Designing a minibinder for a GYD domain-containing protein from Bauldia sp.

Target sequence: MIFITQGRYTEHAMEGMLAKPEDRTPALNQLLERAGARLIDAYWTMGESDFLVIVEAENEHEWMKVLALTASTGGLCDLKTMVAISTADGKKAFEGAKALKESFHPAGED

Starting binder sequence: SNNNGAGQAMFAAFTTDEINFLIEALDILDEIEEKAEDGELSEESAEEFVEEAEELVENAEGDVDEEIKSRVFRLIAAVAQ

Co-folded model of the target and the binder:
């Protein structure tokens, strides 16, 4: 499944981010692998949210555990998550519905 | 795709040491979840998980924020009950 998570940094987190830039990539990759998740893309955003991340994960439960844990730290707040599908997968769903409709035979064709 | 520049956005709030600490905390949370699913959570297991959480906090290496340690400890203790 694809998950899109938006949220904000707390004041405490912002202070820490300014104090020590570092390469977190190896640790982040371990965390994501541990959760069965893969980073598709990530953005810093302007307006109501500070960031948006897009991940692919095997199931909702594992990603929700990461979100709950990271929120509990007090570093992040106002997390909002959407489940998404690709446009290719959306097209398959419409193709399946079309095939199902054709199998039912509208009333009066029998 | 991933690591160039600001690719970590959400996790920029955490140091490498803090992310490693959270990975270990997830291990404890998974043990609790497994016990709960098996119907095996008890006062005794809760005390054992609290001890694991105490060791996690005491053994945390490097720069792990004290508020993060405190909040994660309280989360584990609450979930274990």
């Amino acid at each position: 499944m694809i998950f899109i998570t938006q949220g904000r940094y707390t004041e405490h987190a912002m202070e820490g981010m300014l104090a020590k830039p570092e390469d977190r990539t190896p640790a982040l990759n371990q965390l994501l692998e541990r959760a069965g998740a893969r980073l598709i893309d990530a953005y810093w955003t302007m307006g109501e949210s500070d960031f948006l991340v897009i991940v692919e994960a095997e199931n909702e439960h594992e990603w929700m555990k990461v979100l709950a844990l990271t929120a509990s730290t007090g570093g992040l707040c106002d997390l909002k998550t959407m489940v998404a599908i690709s446009t290719a997968d959306g097209k398959k769903a419409f193709e399946g519905a079309k095939a199902l409709k054709e199998s039912f035979h509208p009333a009066g064709e029998d | 795709s991933n690591n160039n520049g600001a690719g970590q956005a959400m996790f920029a709030a955490f140091t490498t040491d803090e992310i490693n600490f959270l990975i270990e905390a997830l291990d404890i949370l998974d043990e609790i979840e497994e016990k709960a699913e098996d119907g095996e959570l008890s006062e005794e297991s809760a005390e054992e998980f609290v001890e694991e959480a105490e060791e996690l906090v005491e053994n945390a290496e490097g720069d792990v924020d004290e508020e993060i340690k405190s909040r994660v400890f309280r989360l584990i203790a609450a979930v274990a009950q």

All structures and binding effects here are computed predictions, with no experimental measurement behind them.

Q: With the starting binder as the baseline, what do Q8K and A9L do? Binder Gln8 touches target Arg24 and Leu28 and hydrogen-bonds to Thr25. Binder Ala9 rests against target Tyr43 and Trp44, with a backbone hydrogen bond to Tyr9.

A: The pair is predicted to be strongly deleterious, and no reliable binding position emerges. Lysine may be repelled by target Arg24, or leucine may be too bulky.

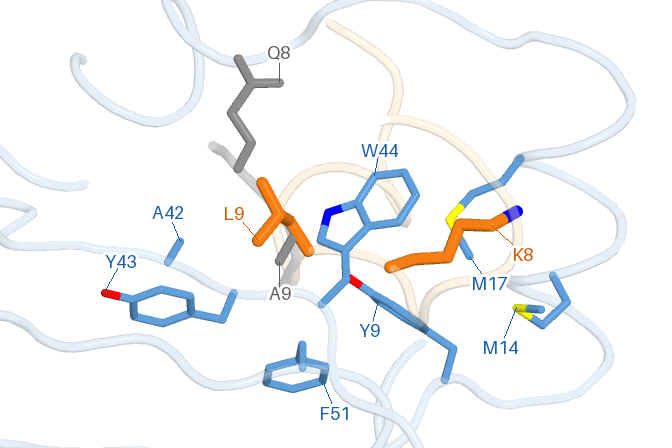
Q8K and A9L near target Tyr9, Tyr43 and Trp44, with old side chains gray, new ones orange and target residues blue. Only one of the repeated predictions is pictured each time, with dashes for its possible hydrogen bonds; only those that persist from model to model count as bonds in the text.

Q: What about A9I with D27E? Binder Ala9 lies against target Tyr43 and Trp44, and binder Asp27 forms a salt bridge with target Arg34.

A: This is a much poorer predicted binder. Ile9 adds target Ala42, but Glu27 touches Arg34 without the salt bridge, and binder Phe11 loses target Trp63 and Val66. Branched isoleucine may disturb the seating of the first helix.

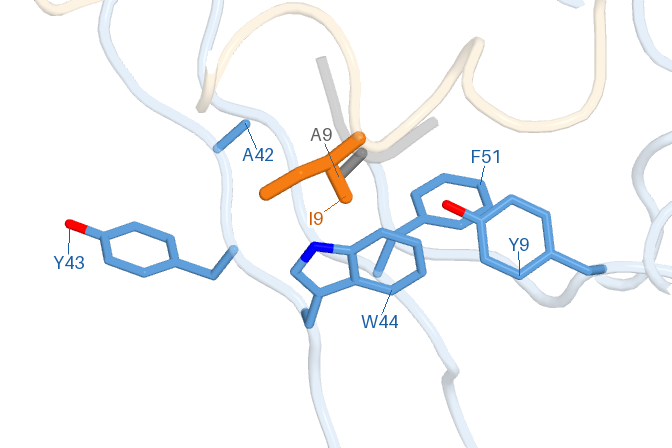
A9I beside target Ala42, Tyr43 and Trp44.

Q: How do F14L, I68Y and L75F fare? Binder Phe14 contacts target Thr70, Thr73 and Leu76, binder Ile68 touches target Thr73, and binder Leu75 touches target Leu69.

A: Together they are predicted to be neutral. Leu14 keeps only its backbone hydrogen bond to target Arg24. Tyr68 adds target His12 and Gly75, and Phe75 adds target Ala68 and Ser72, so gains and losses may cancel.

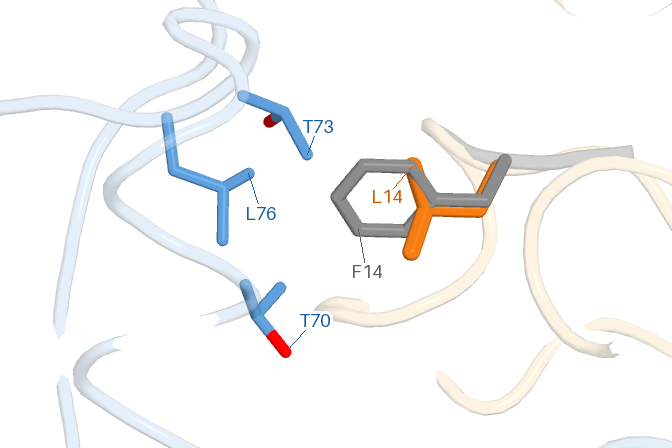
F14L beside target Thr70, Thr73 and Leu76.

Q: Suppose L75F comes with G5A and I23T instead? Binder Leu75 meets target Leu69, binder Gly5 has no lasting contact, and binder Ile23 touches target Gln30 and Leu31.

A: The design is a better predicted binder and becomes the baseline. Ala5 stays free, Thr23 touches target Leu31 and Arg34, and Phe75 spans target Ala68, Leu69 and Ser72. The broad ring plausibly covers that helix better, though no replacement is tested alone.

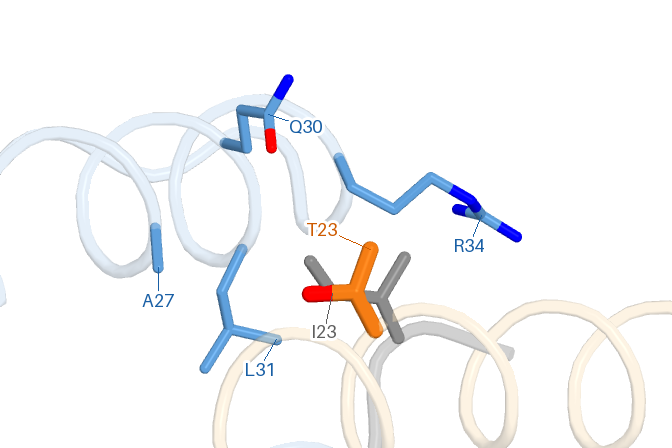
I23T among target Gln30, Leu31 and Arg34.

Q: What follows from M10V, T23I and D30E? Binder Met10 reaches target Phe51, Val53, Trp63, Thr70 and Leu76. Binder Thr23 touches target Leu31 and Arg34, and binder Asp30 forms salt bridges with target Arg34 and Lys65.

A: The predicted effect is strongly deleterious. Ile23 returns to its earlier contacts and Glu30 keeps both bridges, but Val10 retains only target Val53. Valine probably leaves this hydrophobic pocket underfilled.

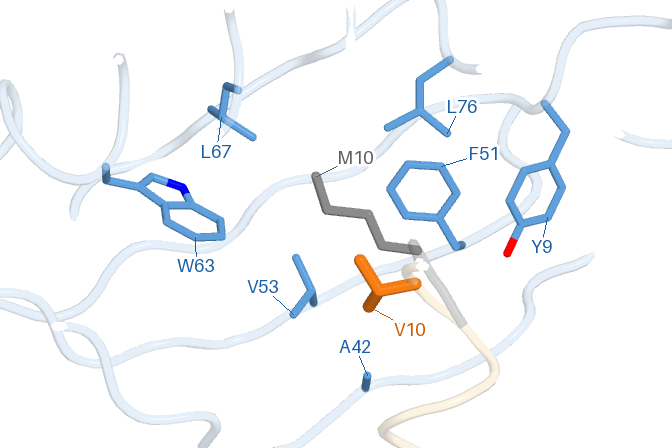
M10V among target Phe51, Val53, Trp63 and Leu76.

Q: And M10Y with F75L? Binder Met10 occupies that same pocket, while binder Phe75 covers target Ala68, Leu69 and Ser72.

A: A far poorer predicted binder results. Tyr10 keeps most pocket contacts, trades target Trp63 for Leu67 and hydrogen-bonds to Thr70, while Leu75 loses target Ala68. The contacts hardly explain so large a drop. A rigid, polar-tipped ring may fit less comfortably than flexible methionine.

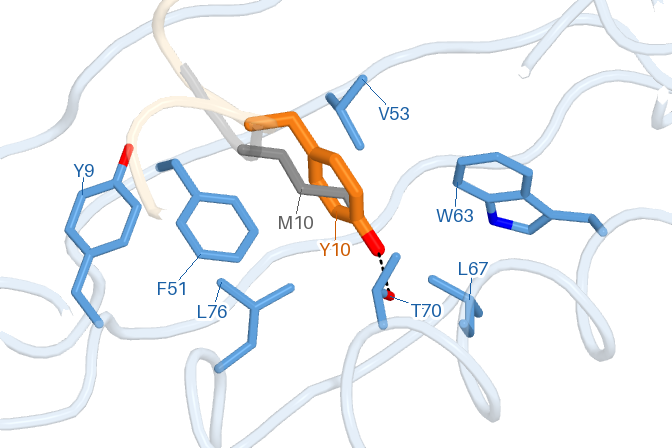
M10Y among target Phe51, Val53, Leu67 and Thr70.

Q: What do A9P, T15S and T16L bring? Binder Ala9 now touches target Ala42 and Tyr43, binder Thr15 grazes target Glu22 and Arg24, and binder Thr16 hydrogen-bonds to target Glu22 through both backbone and side chain.

A: They are predicted to be deleterious. Pro9 keeps its backbone bond to target Tyr9 and adds Trp44, and Ser15 remains peripheral. Leu16, lacking a hydroxyl, loses both bonds to target Glu22, a likely cost.

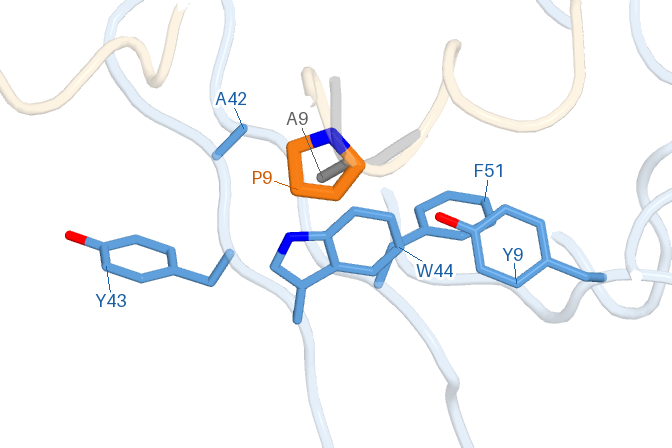
A9P beside target Tyr9, Ala42, Tyr43 and Trp44.

Q: How does the binder take A9L, A13M and R71Q? Its Ala9 touches target Ala42 and Tyr43, its Ala13 touches target Tyr9, and its Arg71 lies along target Thr73 and Gly74.

A: It becomes a much poorer predicted binder. Leu9 adds target Trp44, Met13 adds target Ala13, Met17, Lys20 and Leu76, and Gln71 keeps only target Thr73. Meanwhile binder Met10 loses target Thr70 and binder Phe14 loses target Leu76, suggesting that added bulk displaces established contacts.

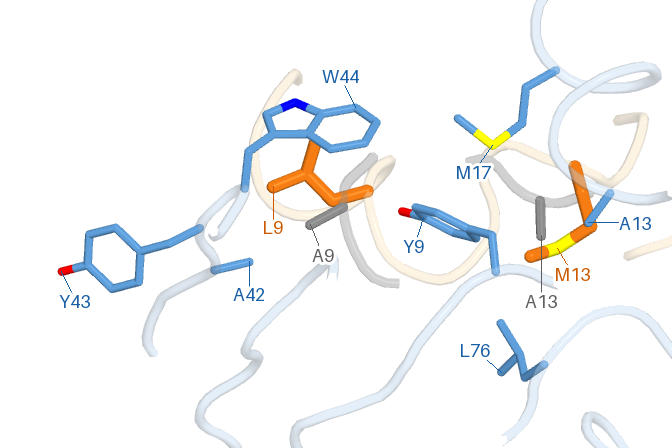
A9L and A13M among target Tyr9, Met17, Trp44 and Leu76.

Q: What happens with F11D and A13I? Binder Phe11 lies against target Leu28 and Leu31, and binder Ala13 against target Tyr9.

A: This combination is predicted to be strongly deleterious. The binder shifts, and although Ile13 adds target Ala13 and Leu76, Asp11 loses both leucines and sits near negatively charged target Asp23. Swapping a hydrophobic anchor for a repelled charge is the likely problem.

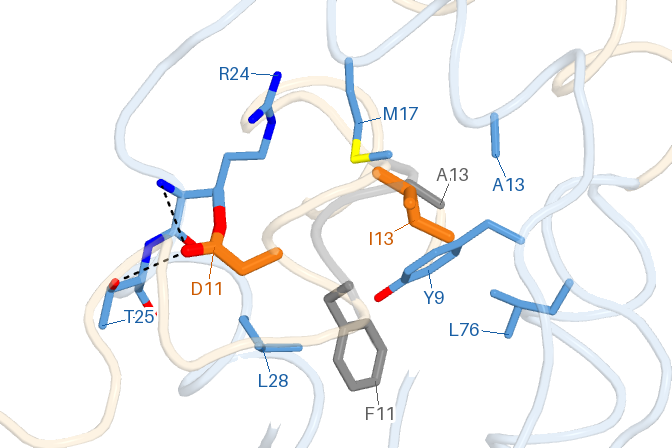
F11D and A13I near target Tyr9, Leu28 and Leu76.

Q: Where do A12Q, F14N and L26E lead? Binder Ala12 brushes target Tyr9, Met17, Arg24 and Trp44. Binder Phe14 contacts target Thr70, Thr73 and Leu76, and binder Leu26 contacts target Ala35 and Leu69.

A: They yield a far poorer predicted binder, with no dependable placement on the target. Making two hydrophobic contact residues polar probably removes too much nonpolar packing.

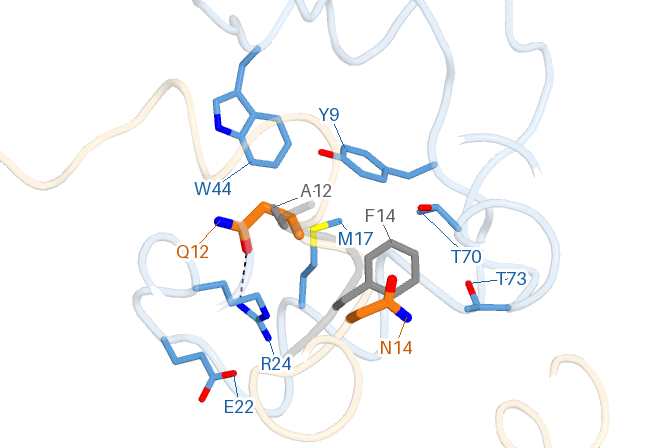
A12Q and F14N near target Tyr9, Arg24, Thr70 and Thr73.

Q: What of T15S with D30N? Binder Thr15 only skims the target. Binder Asp30 bridges to target Arg34 and Lys65, close to target Glu62.

A: The pair is predicted to be beneficial and enters the baseline. Ser15 remains marginal, while Asn30 gives up both salt bridges and hydrogen-bonds to target Lys65. Relief of repulsion from Glu62 may outweigh the lost bridges, although serine could also contribute.

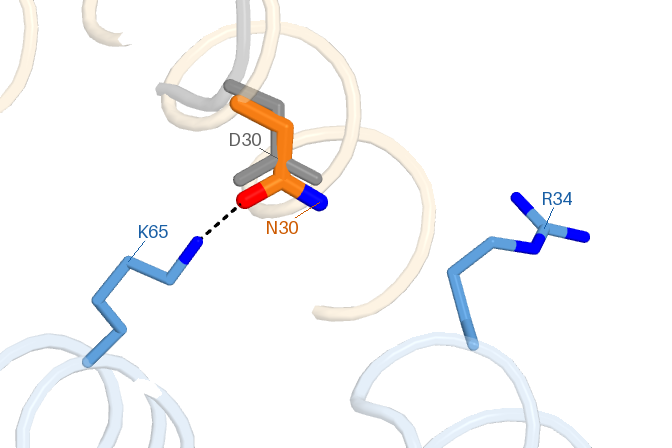
D30N beside target Arg34 and Lys65.

Q: Do N20Q and R71N matter? Binder Asn20 grazes target Ala27 and Gln30, and binder Arg71 touches target Thr73 and Gly74.

A: Their predicted effect is neutral, so the baseline stays. Gln20 just brushes target Gln30, while Asn71 touches target Thr73 and hydrogen-bonds to its backbone, perhaps making up for the lost Gly74 contact.

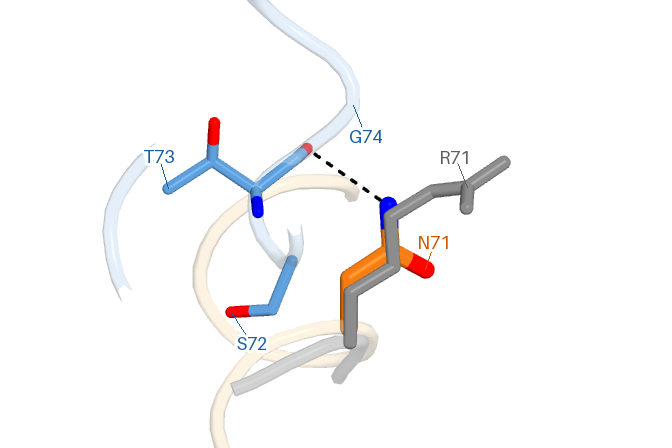
R71N beside target Ser72, Thr73 and Gly74.

Q: What comes of D27S and D63E? Binder Asp27 has a salt bridge to target Arg34, and binder Asp63 has one to target Lys20.

A: This design is also predicted to be neutral and is not kept. Ser27 hydrogen-bonds to target Arg34, and Glu63 makes no lasting contact. Neither bridge appears essential, perhaps because water competes for these charges.

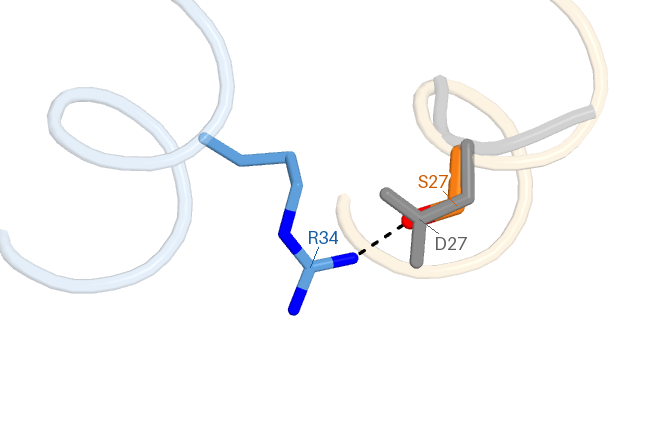
D27S beside target Arg34.

Q: How about G7A and V72A? Binder Gly7 lightly touches target Leu39 and Ala42, and binder Val72 rests against target Thr73.

A: The result is a much poorer predicted binder. Ala7 grazes target Leu28 instead, Ala72 hardly reaches target Thr73, and binder Phe14 and Leu22 both lose Thr73. The loop may need glycine's flexibility, or valine may support the neighbouring packing.

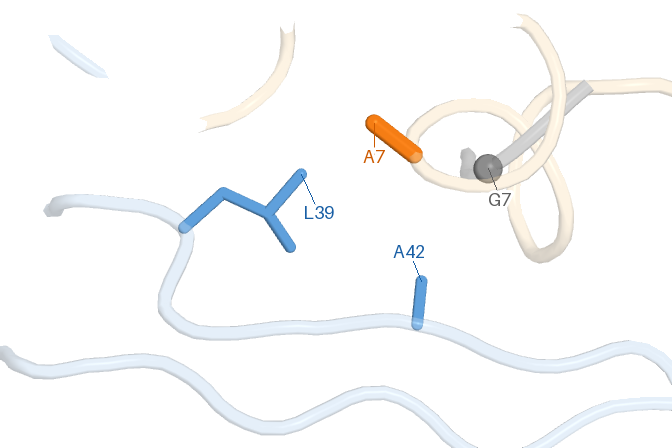
G7A beside target Leu39 and Ala42.

Q: What is the effect of A9I, F14S and L22T? Binder Ala9 now touches target Trp44 and bonds to Tyr9. Binder Phe14 covers target Thr70, Thr73 and Leu76, and binder Leu22 meets target Leu69 and Thr73.

A: The set is predicted to be strongly deleterious. The binder moves: Ile9 loses the Tyr9 bond, Ser14 turns to target His12 and Ala13, and Thr22 trades target Thr73 for Leu31. Binder Met10 loses target Phe51, Val53 and Leu76, while binder Phe11 takes over the first two. The hydrophobic anchors seem to depend on one another.

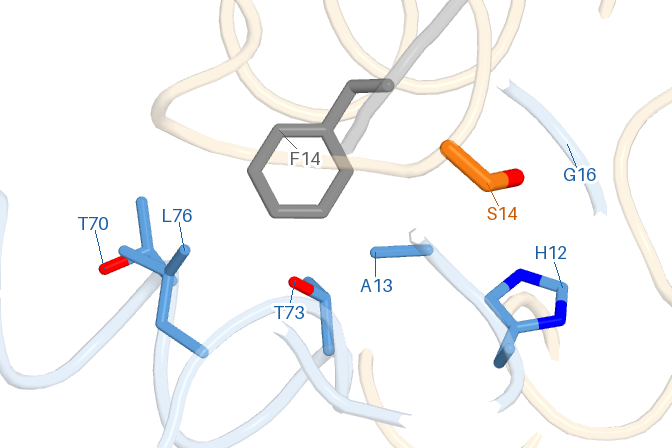
F14S among target His12, Ala13, Thr70 and Leu76.

Q: What if A6E, D27S and E33D come together? Binder Ala6 has no stable contact, and binder Asp27 pairs with target Arg34. Binder Glu33 hydrogen-bonds to target His61 and bridges to Lys65, near Glu62.

A: This better predicted binder becomes the baseline. Glu6 grazes target Leu39, and the shorter Asp33 keeps the hydrogen bond and bridge. Ser27 hydrogen-bonds to target Arg34, which gains a salt bridge from binder Glu24. That rearrangement may help, but D27S was part of a neutral design earlier, so the source of the gain is uncertain.

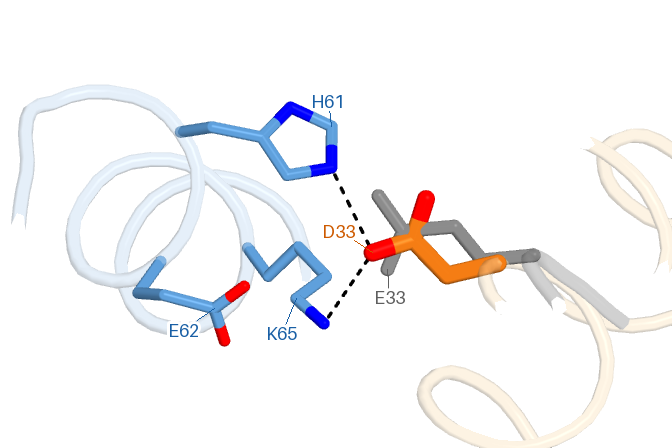
E33D beside target His61, Glu62 and Lys65.

Q: How do N2K, T16S and L22F compare? Binder Asn2 has no regular partner, binder Thr16 bonds twice to target Glu22, and binder Leu22 touches target Leu69 and Thr73.

A: They make a poorer predicted binder. Lys2 brushes target Ile40, Ser16 keeps both bonds, and Phe22 adds target Leu31 and Thr70. Binder Glu24 loses its bridge to target Arg34, so the larger ring may nudge the second helix out of place.

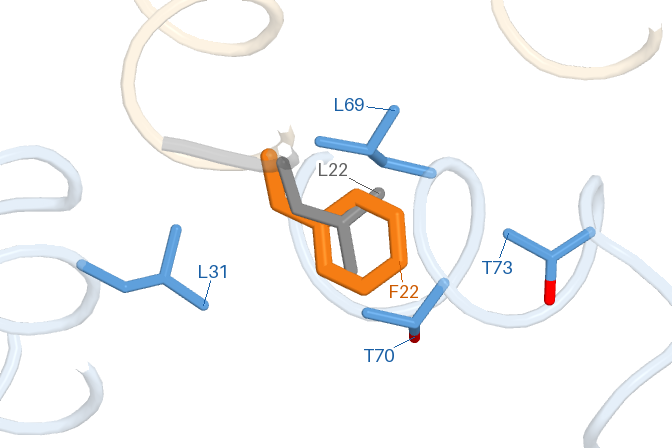
L22F among target Leu31, Leu69, Thr70 and Thr73.

Q: What do I19P, N20H and D63E do? Binder Ile19 nestles against target Arg24, Ala27 and Leu31. Binder Asn20 grazes target Ala27 and Gln30, and binder Asp63 now only brushes target Lys20.

A: The predicted outcome is strongly deleterious, with no trustworthy bound arrangement. Proline is the likeliest cause, since it removes a hydrophobic side chain and cannot donate a helical backbone hydrogen bond.

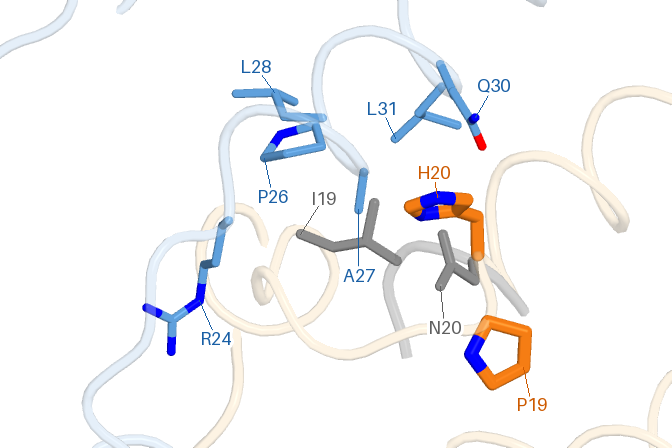
I19P and N20H, laid onto the baseline's pose, near target Arg24, Ala27, Gln30 and Leu31.

Q: And F11I, A12W and N20Y? Binder Phe11 contacts target Leu28 and Leu31, while binder Ala12 and Asn20 only skim the target.

A: These are predicted to be deleterious. Ile11 trades target Leu31 for Ala42, Trp12 reaches target Leu28 and Val53, and both make backbone bonds to target Tyr9. Tyr20 settles against target Ala27 and Gln30. However, binder Ala9 loses target Tyr43 and binder Met10 loses target Leu76, suggesting a less favorable seating of the first helix.

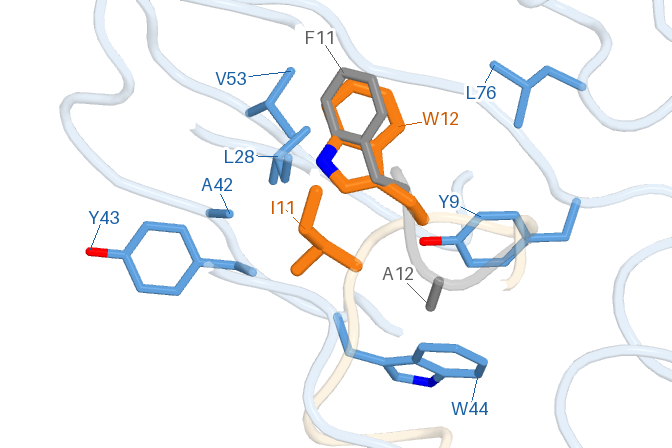
F11I and A12W near target Tyr9, Leu28 and Val53, with the old binder laid onto the new pose.

The best design carries G5A, A6E, T15S, I23T, D27S, D30N, E33D and L75F. It is a far better predicted binder than the start, with a confidently modelled interface.

Final binder sequence: SNNNAEGQAMFAAFSTDEINFLTEALSILNEIDEKAEDGELSEESAEEFVEEAEELVENAEGDVDEEIKSRVFRFIAAVAQ

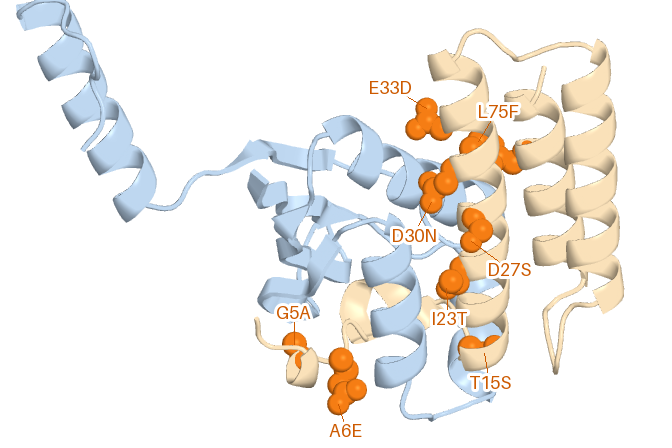
The final complex, with the target pale blue, the binder pale orange and side chains that differ from the start as orange spheres.

Since replacements always come in groups, lessons about single positions are inferences. The predictions favor a hydrophobic centre on the binder: Met10 in the pocket of target Phe51, Val53 and Leu76, Phe11 against target Leu28 and Leu31, and Phe14 by target Thr70, Thr73 and Leu76. Binder Ile19 and Leu26 cover target Leu31, while binder Leu22, Val72 and Phe75 cover target Leu69. Binder positions 9 and 13 are best left as alanine, and position 7 as glycine.

Around that centre, the predictions favor short polar side chains on the binder: Thr16 for target Glu22, Thr23 and Ser27 for target Arg34, uncharged Asn30 for target Lys65, and Asp33 for target His61 and Lys65. They disfavor added bulk in the first helix, proline at position 19, and polar or charged residues in place of the hydrophobic anchors.